# Mutations in a nanobody designed against the Obg OCT domain

The target is the OCT domain of the GTPase Obg from Acetivibrio thermocellus.

Target sequence: YTAVEEEPFNIRKENGVFVVEGSWVQRLVRSVNFDNYESLQYFQRAIRRKGIVDALESMGINEGDTVRMYDLEFEYFR

Starting nanobody, numbered sequentially: EVQLLESGGGEVQPGGSLRLSCAASGFTVGTSRMSWYRQAPGKQREWVSTIGRKGRLYYAESVKGRFTISRDNAKNTLYLQMSSLRAEDTAVYYCARSGGFLAPIGYLNADVWGQGTLVTVKP

This is the structural model for those sequences.
Amino acid sequence: YTAVEEEPFNIRKENGVFVVEGSWVQRLVRSVNFDNYESLQYFQRAIRRKGIVDALESMGINEGDTVRMYDLEFEYFR
Amino acid sequence: EVQLLESGGGEVQPGGSLRLSCAASGFTVGTSRMSWYRQAPGKQREWVSTIGRKGRLYYAESVKGRFTISRDNAKNTLYLQMSSLRAEDTAVYYCARSGGFLAPIGYLNADVWGQGTLVTVKP
Repeated sequence: YTAVEEEPFNIRKENGVFVVEGSWVQRLVRSVNFDNYESLQYFQRAIRRKGIVDALESMGINEGDTVRMYDLEFEYFR
Repeated sequence: EVQLLESGGGEVQPGGSLRLSCAASGFTVGTSRMSWYRQAPGKQREWVSTIGRKGRLYYAESVKGRFTISRDNAKNTLYLQMSSLRAEDTAVYYCARSGGFLAPIGYLNADVWGQGTLVTVKP
């Protein structure tokens, strides 16, 4: 039995907000120092590499729409 | 050149009010995510409030109900109306253009900063 090599994430739309969930997402958010620019850049690369940006775009997210990851809120911009 | 210039700071009694202004040049405030931060002497700079690109308003818990962020797109100016001021609100207040690709609200993620305006709430 082989453990899952890549953890899934889930995106749902709630009252016009894109909510991104999953244990991988939670761990990433908890590990990043968002006050540090380089750490924020790492976060952005990780989210893109995981396929979360592509998933948001496939769900029809527009510039300025709100994305929520646990206690954090973001505005989507390309 | 992109610039932000704060004004409106000063001394005020507890319970008083002030309105801070932030004139922007080199970019459009009305289509930008704009924020206010503050830094008390000897402390780390902290987030105060954000107005999103679509006008959604965000406030730090410590200022909710007392501070109002707004903008005047015709004047390309950001405002912070402060009321019910307390001694702990004493700080240098900074206007900032914040955000970028998936930058979270409430963190130190600004790319343009003003020089700051001092607000002193007397004991």

All structures and binding outcomes here are computed, and none comes from measurement.

(1) Y58R replaces a CDR2 tyrosine that only grazes target Thr66, Glu73 and Glu75. The mutation appears inconsequential for predicted binding, so the starting design remains the baseline. Arg58 forms a salt bridge with target Glu75 and lies against Phe77, but the binder shifts and its Arg53 loses contacts with those same residues. The gains and losses may cancel.

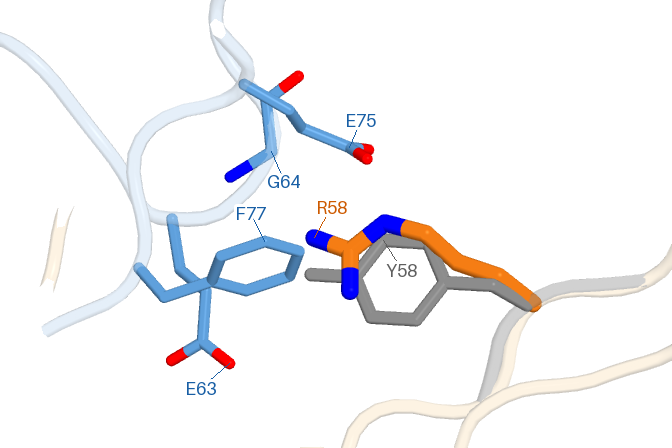
Y58R, with the old binder overlaid on the new pose, showing the old side chain in gray, the new in orange, and target Glu63, Gly64, Glu75 and Phe77 in blue. Throughout, dashed lines are the polar contacts of just the one model drawn; some don't hold up in repeat predictions, and the text doesn't count them.

(2) G100R+Y107R alters CDR3, where Gly100 has no stable contact and Tyr107 rests on target Phe34, Asp35 and Leu72. The sequence containing both is predicted to bind more loosely. Arg100 reaches target Phe77, while Arg107 loses target Leu72. Poorer hydrophobic packing is a plausible cause, although neither mutation is isolated.

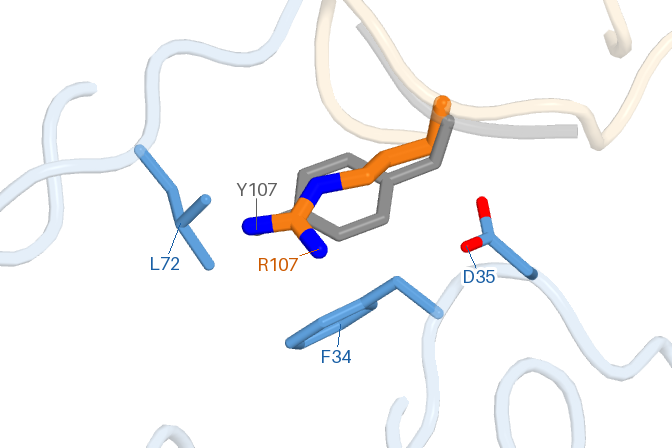
Y107R with target Phe34, Asp35 and Leu72.

(3) R56L replaces a CDR2 arginine that forms a salt bridge with target Glu73. When introduced into this binder, it impairs modelled binding. Leu56 merely brushes target Thr66 and cannot pair with a carboxylate, which suggests that the charge pair matters.

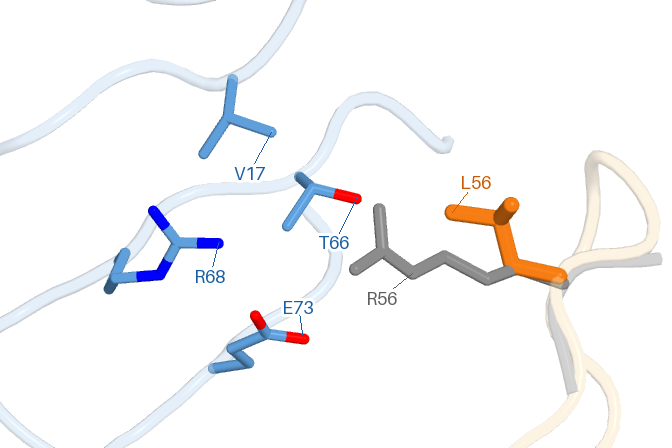
R56L with target Val17, Thr66, Arg68 and Glu73.

(4) R53L+G100R changes Gly100 together with CDR2 Arg53, which touches target Phe77 and holds Glu75 by a salt bridge and a backbone hydrogen bond. This mutant is expected to bind much as the baseline does and is not retained. Leu53 keeps the backbone bond and contacts target Glu63, Gly64 and Phe77, while Arg100 hydrogen-bonds to target Tyr37. The salt bridge may be dispensable, or the new contacts may offset its loss.

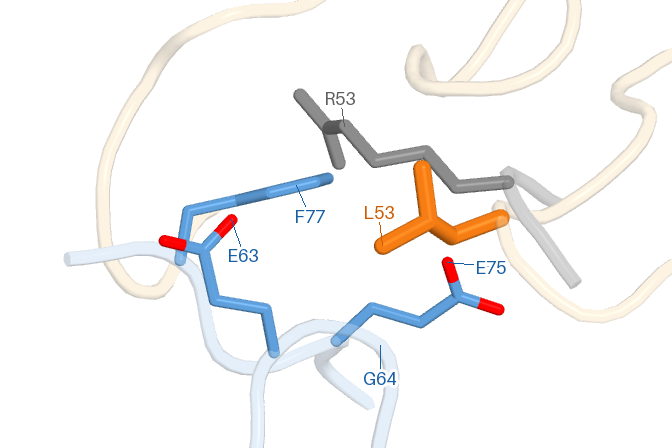
R53L with target Glu63, Gly64, Glu75 and Phe77.

(5) Y107M puts a flexible side chain in place of the ring lying against target Phe34, Asp35 and Leu72. Its effect on predicted binding is negative. The model cannot place this mutant reliably, so its contacts are unknown. Hydrophobicity alone may not substitute for a flat aromatic surface here.

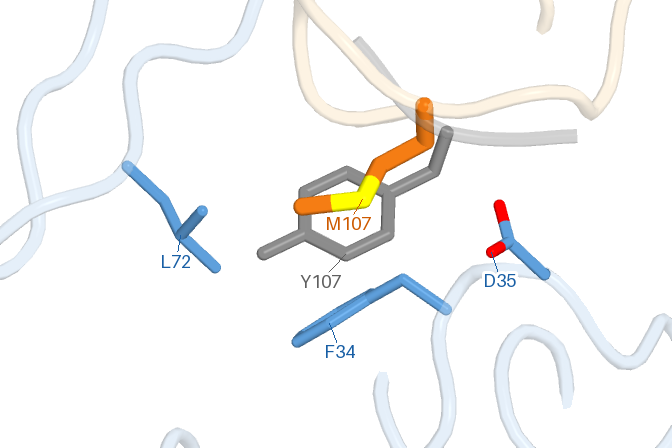
Y107M with target Phe34, Asp35 and Leu72.

(6) R33N shortens a CDR1 residue that touches target Glu75 without forming a salt bridge. It appears beneficial to predicted binding and enters the baseline. Asn33 keeps the contact and adds a hydrogen bond to Glu75, while binder Asn109 now engages target Leu40 and the Phe34 backbone. A shorter, uncharged side chain may fit position 33 more easily.

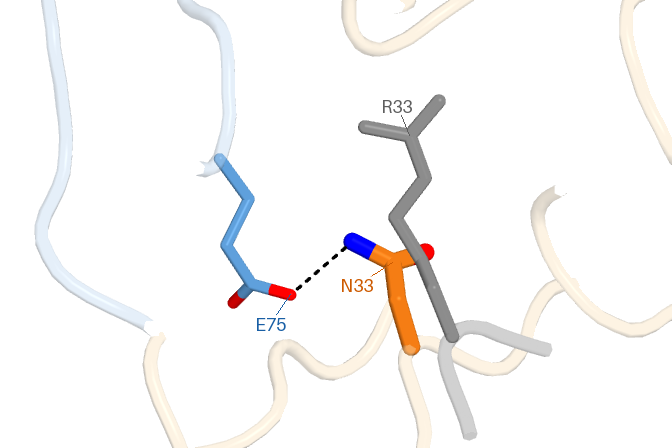
R33N with target Glu75.

(7) F101V shrinks a CDR3 residue that contacts target Gln44, Arg48, Val53 and Tyr76 and makes a backbone hydrogen bond to Gln44. The sequence containing it is predicted to bind far more loosely. No dependable binding geometry emerges. Valine is probably too short to span the helix and strand residues that phenylalanine reaches.

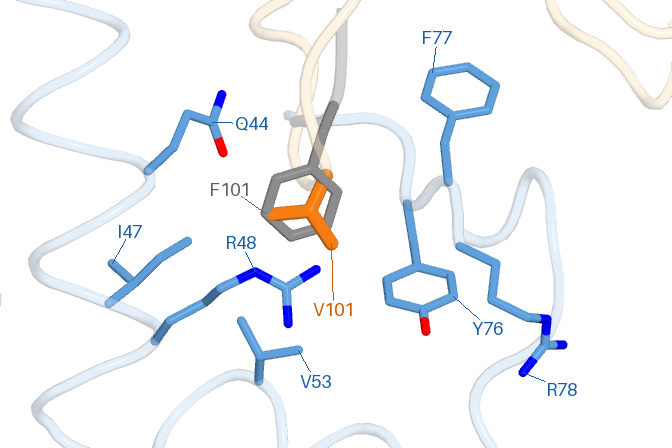
F101V with nearby target residues, including Gln44, Arg48, Val53 and Tyr76.

(8) F101S+P104W replaces the same phenylalanine along with CDR3 Pro104, which sits against target Phe34 and Phe74. In this binder, the pair severely impairs computed binding. The arrangement of the complex is uncertain. Serine removes an aromatic surface, and tryptophan adds bulk while releasing proline's backbone constraint, so either could be responsible.

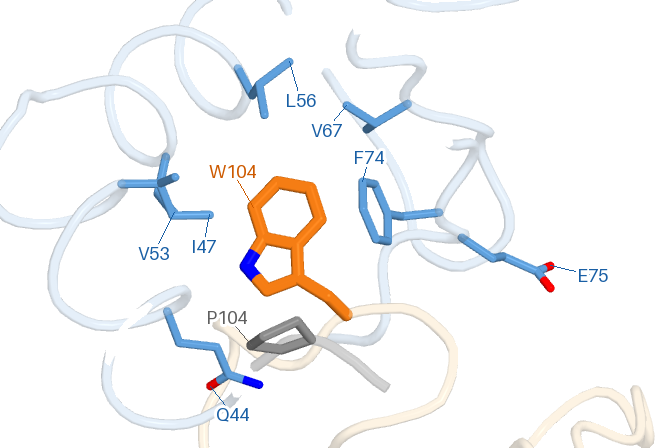
P104W, with the old binder overlaid on the new pose, among target residues including Ile47, Val67 and Phe74.

(9) N109T changes a CDR3 residue that hydrogen-bonds to the backbone of target Phe34 and touches Leu40. The mutant is expected to bind far more avidly than the baseline and replaces it. Thr109 keeps these contacts and adds target Asp35, Asn36 and Tyr37. Binder Phe101 and Ala103 gain backbone-to-backbone hydrogen bonds with target Phe77 and Glu75, respectively, and the bond to target Gln44 passes from Phe101 to binder Leu102. The compact, branched threonine may help seat the whole loop.

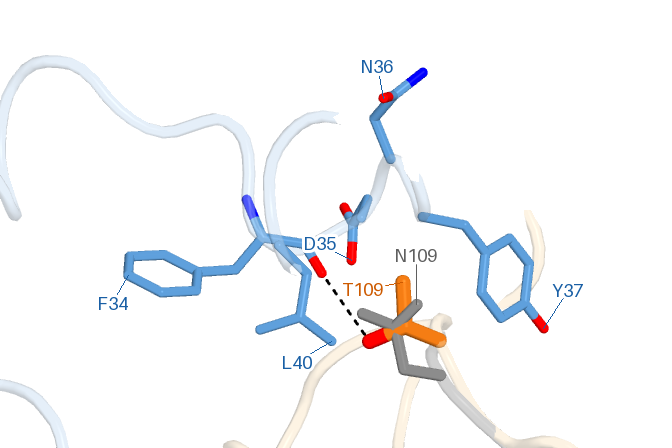
N109T with target Phe34, Asp35, Asn36, Tyr37 and Leu40.

(10) L102H replaces the CDR3 leucine that, besides its backbone bond to target Gln44, nestles against Val67, Phe74 and Tyr76. The effect on predicted binding is strongly negative. The mutant has no trustworthy modelled position, but a polar imidazole is probably a poor match for this hydrophobic patch.

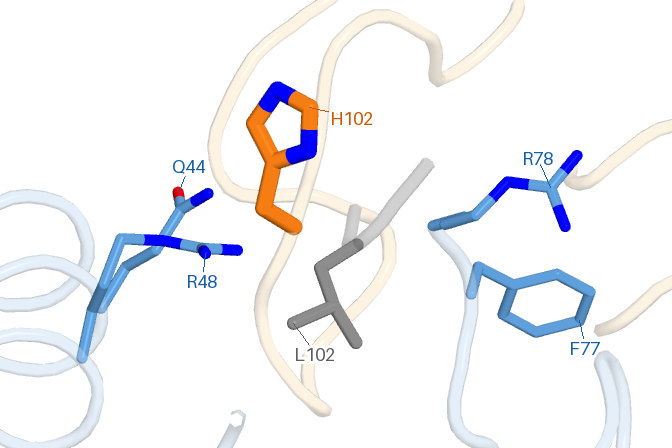
L102H, with the old binder overlaid on the new pose, beside target Gln44, Arg48, Phe77 and Arg78.

(11) R56D+L108V alters Arg56, which pairs with target Glu73 near the like-charged target Arg68, and CDR3 Leu108, which meets target Asp35 through packing and a backbone hydrogen bond. The pair appears highly detrimental to predicted binding. New contacts cannot be assigned with confidence. Repulsion between Asp56 and target Glu73 would be consistent with R56L, but L108V may also contribute.

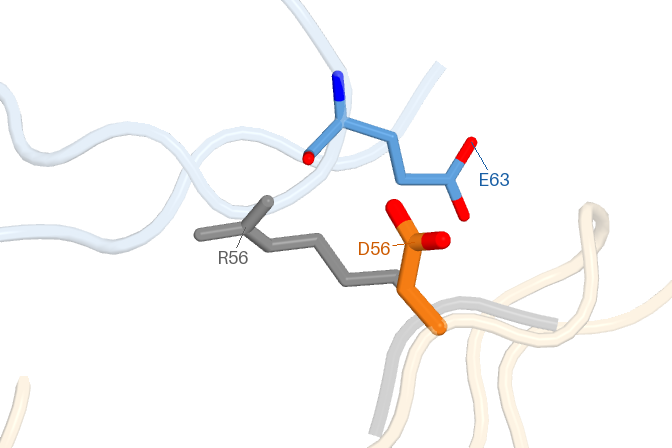
R56D, with the old binder overlaid on the new pose, beside target Glu63.

(12) Y107R+T109A replaces the tyrosine on target Phe34, Asp35 and Leu72, and the threonine contacting target Phe34 through Tyr37 and Leu40. The sequence containing both binds more loosely in the prediction. Arg107 keeps target Phe34 and Leu72 and forms a salt bridge with Asp35. Ala109 bonds to target Phe34 through its backbone but loses Asn36 and Tyr37. The new charge pair may not make up for the missing ring, the reduced packing, or both.

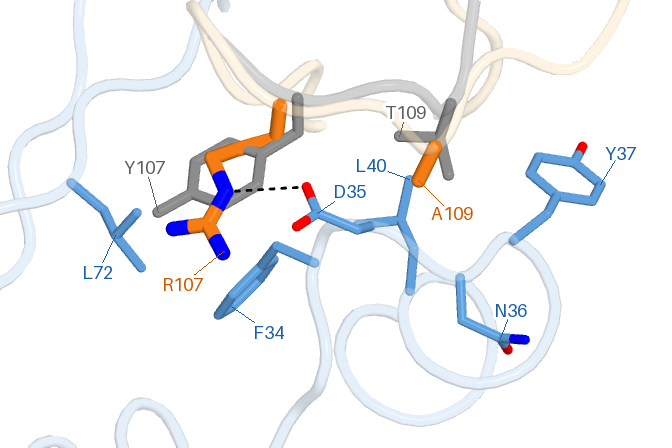
Y107R+T109A with target Phe34, Asp35, Asn36, Tyr37, Leu40 and Leu72.

(13) T109W places an indole where threonine meets target Phe34 through Tyr37 and Leu40. When introduced into this binder, it greatly impairs modelled binding. The prediction settles on no reliable complex. Tryptophan probably exceeds the space available at this junction of loop and helix.

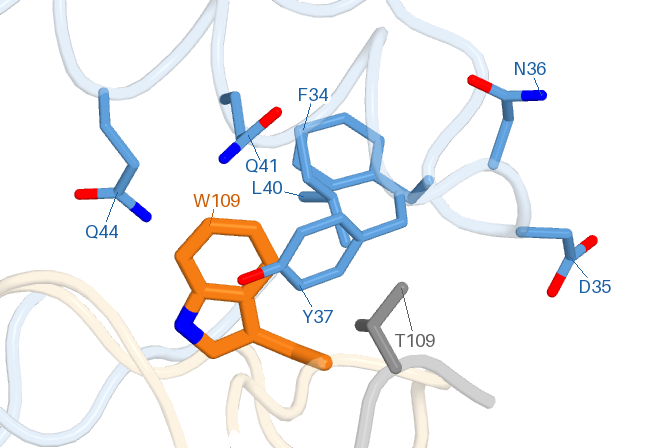
T109W with nearby target residues, including Phe34, Tyr37, Leu40 and Gln44.

(14) N33L+A110P replaces Asn33, which touches and hydrogen-bonds to target Glu75, and CDR3 Ala110, whose backbone bonds to target Tyr37. The mutant is predicted to bind more avidly and becomes the baseline. Leu33 gives up the hydrogen bond but lies against target Glu75 and Phe77, while Pro110 makes no persistent contact. Added nonpolar packing or a stiffer CDR3 could explain the gain, and the two cannot be separated.

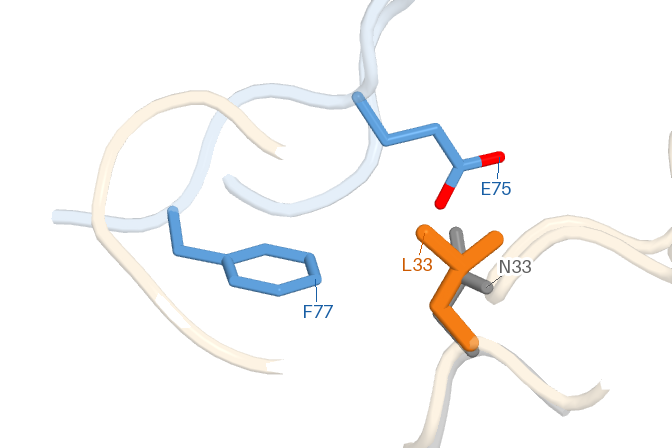
N33L with target Glu75 and Phe77.

(15) G100Y adds a ring where glycine only skims target Gln44 and Phe77. Its effect on predicted binding is strongly negative. Tyr100 contacts target Tyr37 and Leu40, and CDR2 gains polar contacts, but binder Leu33, Arg53 and Phe101 lose packing against target Phe77, Gly64 and Gln44, respectively. The ring may displace its neighbors, although bulk alone is an incomplete explanation, since arginine is tolerated here alongside R53L.

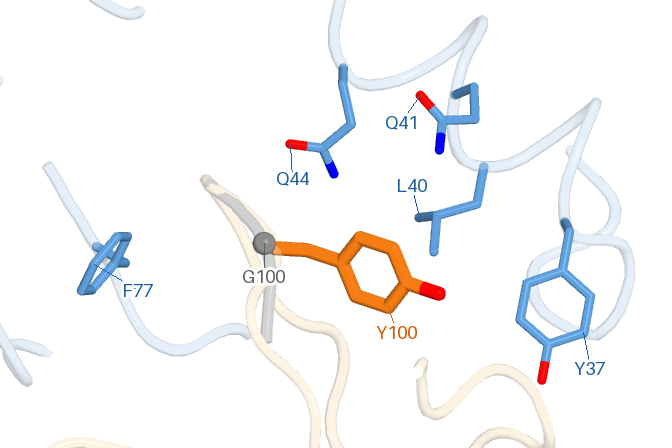
G100Y with target Tyr37, Leu40, Gln41, Gln44 and Phe77.

The best design is mutant 14, which carries R33L+N109T+A110P relative to the start. It is predicted to bind far better than the starting nanobody, and its interface is modelled with confidence.

Final sequence: EVQLLESGGGEVQPGGSLRLSCAASGFTVGTSLMSWYRQAPGKQREWVSTIGRKGRLYYAESVKGRFTISRDNAKNTLYLQMSSLRAEDTAVYYCARSGGFLAPIGYLTPDVWGQGTLVTVKP

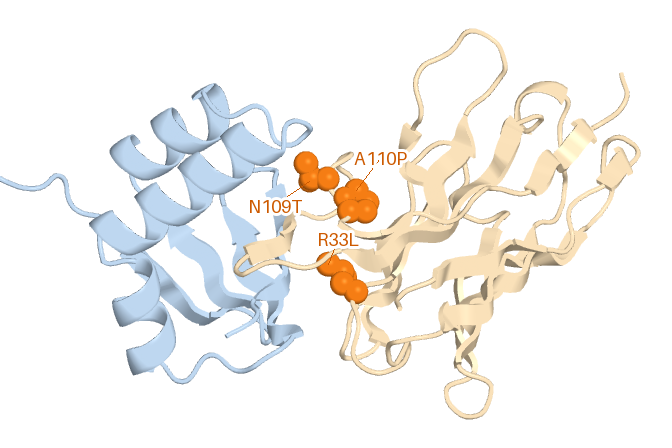
The final complex, with the target in pale blue, the binder in pale orange and the side chains at R33L+N109T+A110P as orange spheres.

The predictions favor an interface carried by CDR3, with the backbones of binder Phe101, Ala103 and Ile105 bonded to those of target Phe77, Glu75 and Glu73. The preferred side chains are aromatic at 101, against target Gln44, Val53 and Tyr76; nonpolar at 102, against target Phe43, Val67, Phe74 and Tyr76; and aromatic at 107, against target Phe34 and Leu72. Position 109 favors compact threonine, which gives the largest predicted gain. Outside CDR3, the predictions favor a positive charge at 56, opposite target Glu73, and an uncharged residue shorter than arginine at 33, with leucine tested only alongside Pro110.

They disfavor small residues at 101, histidine at 102, tyrosine at 100, tryptophan at 109, and loss of either the Tyr107 ring or the Arg56 charge. Although the site is rich in acidic residues, no mutant that adds an arginine improves predicted binding, so close fit seems to count for more than additional salt bridges.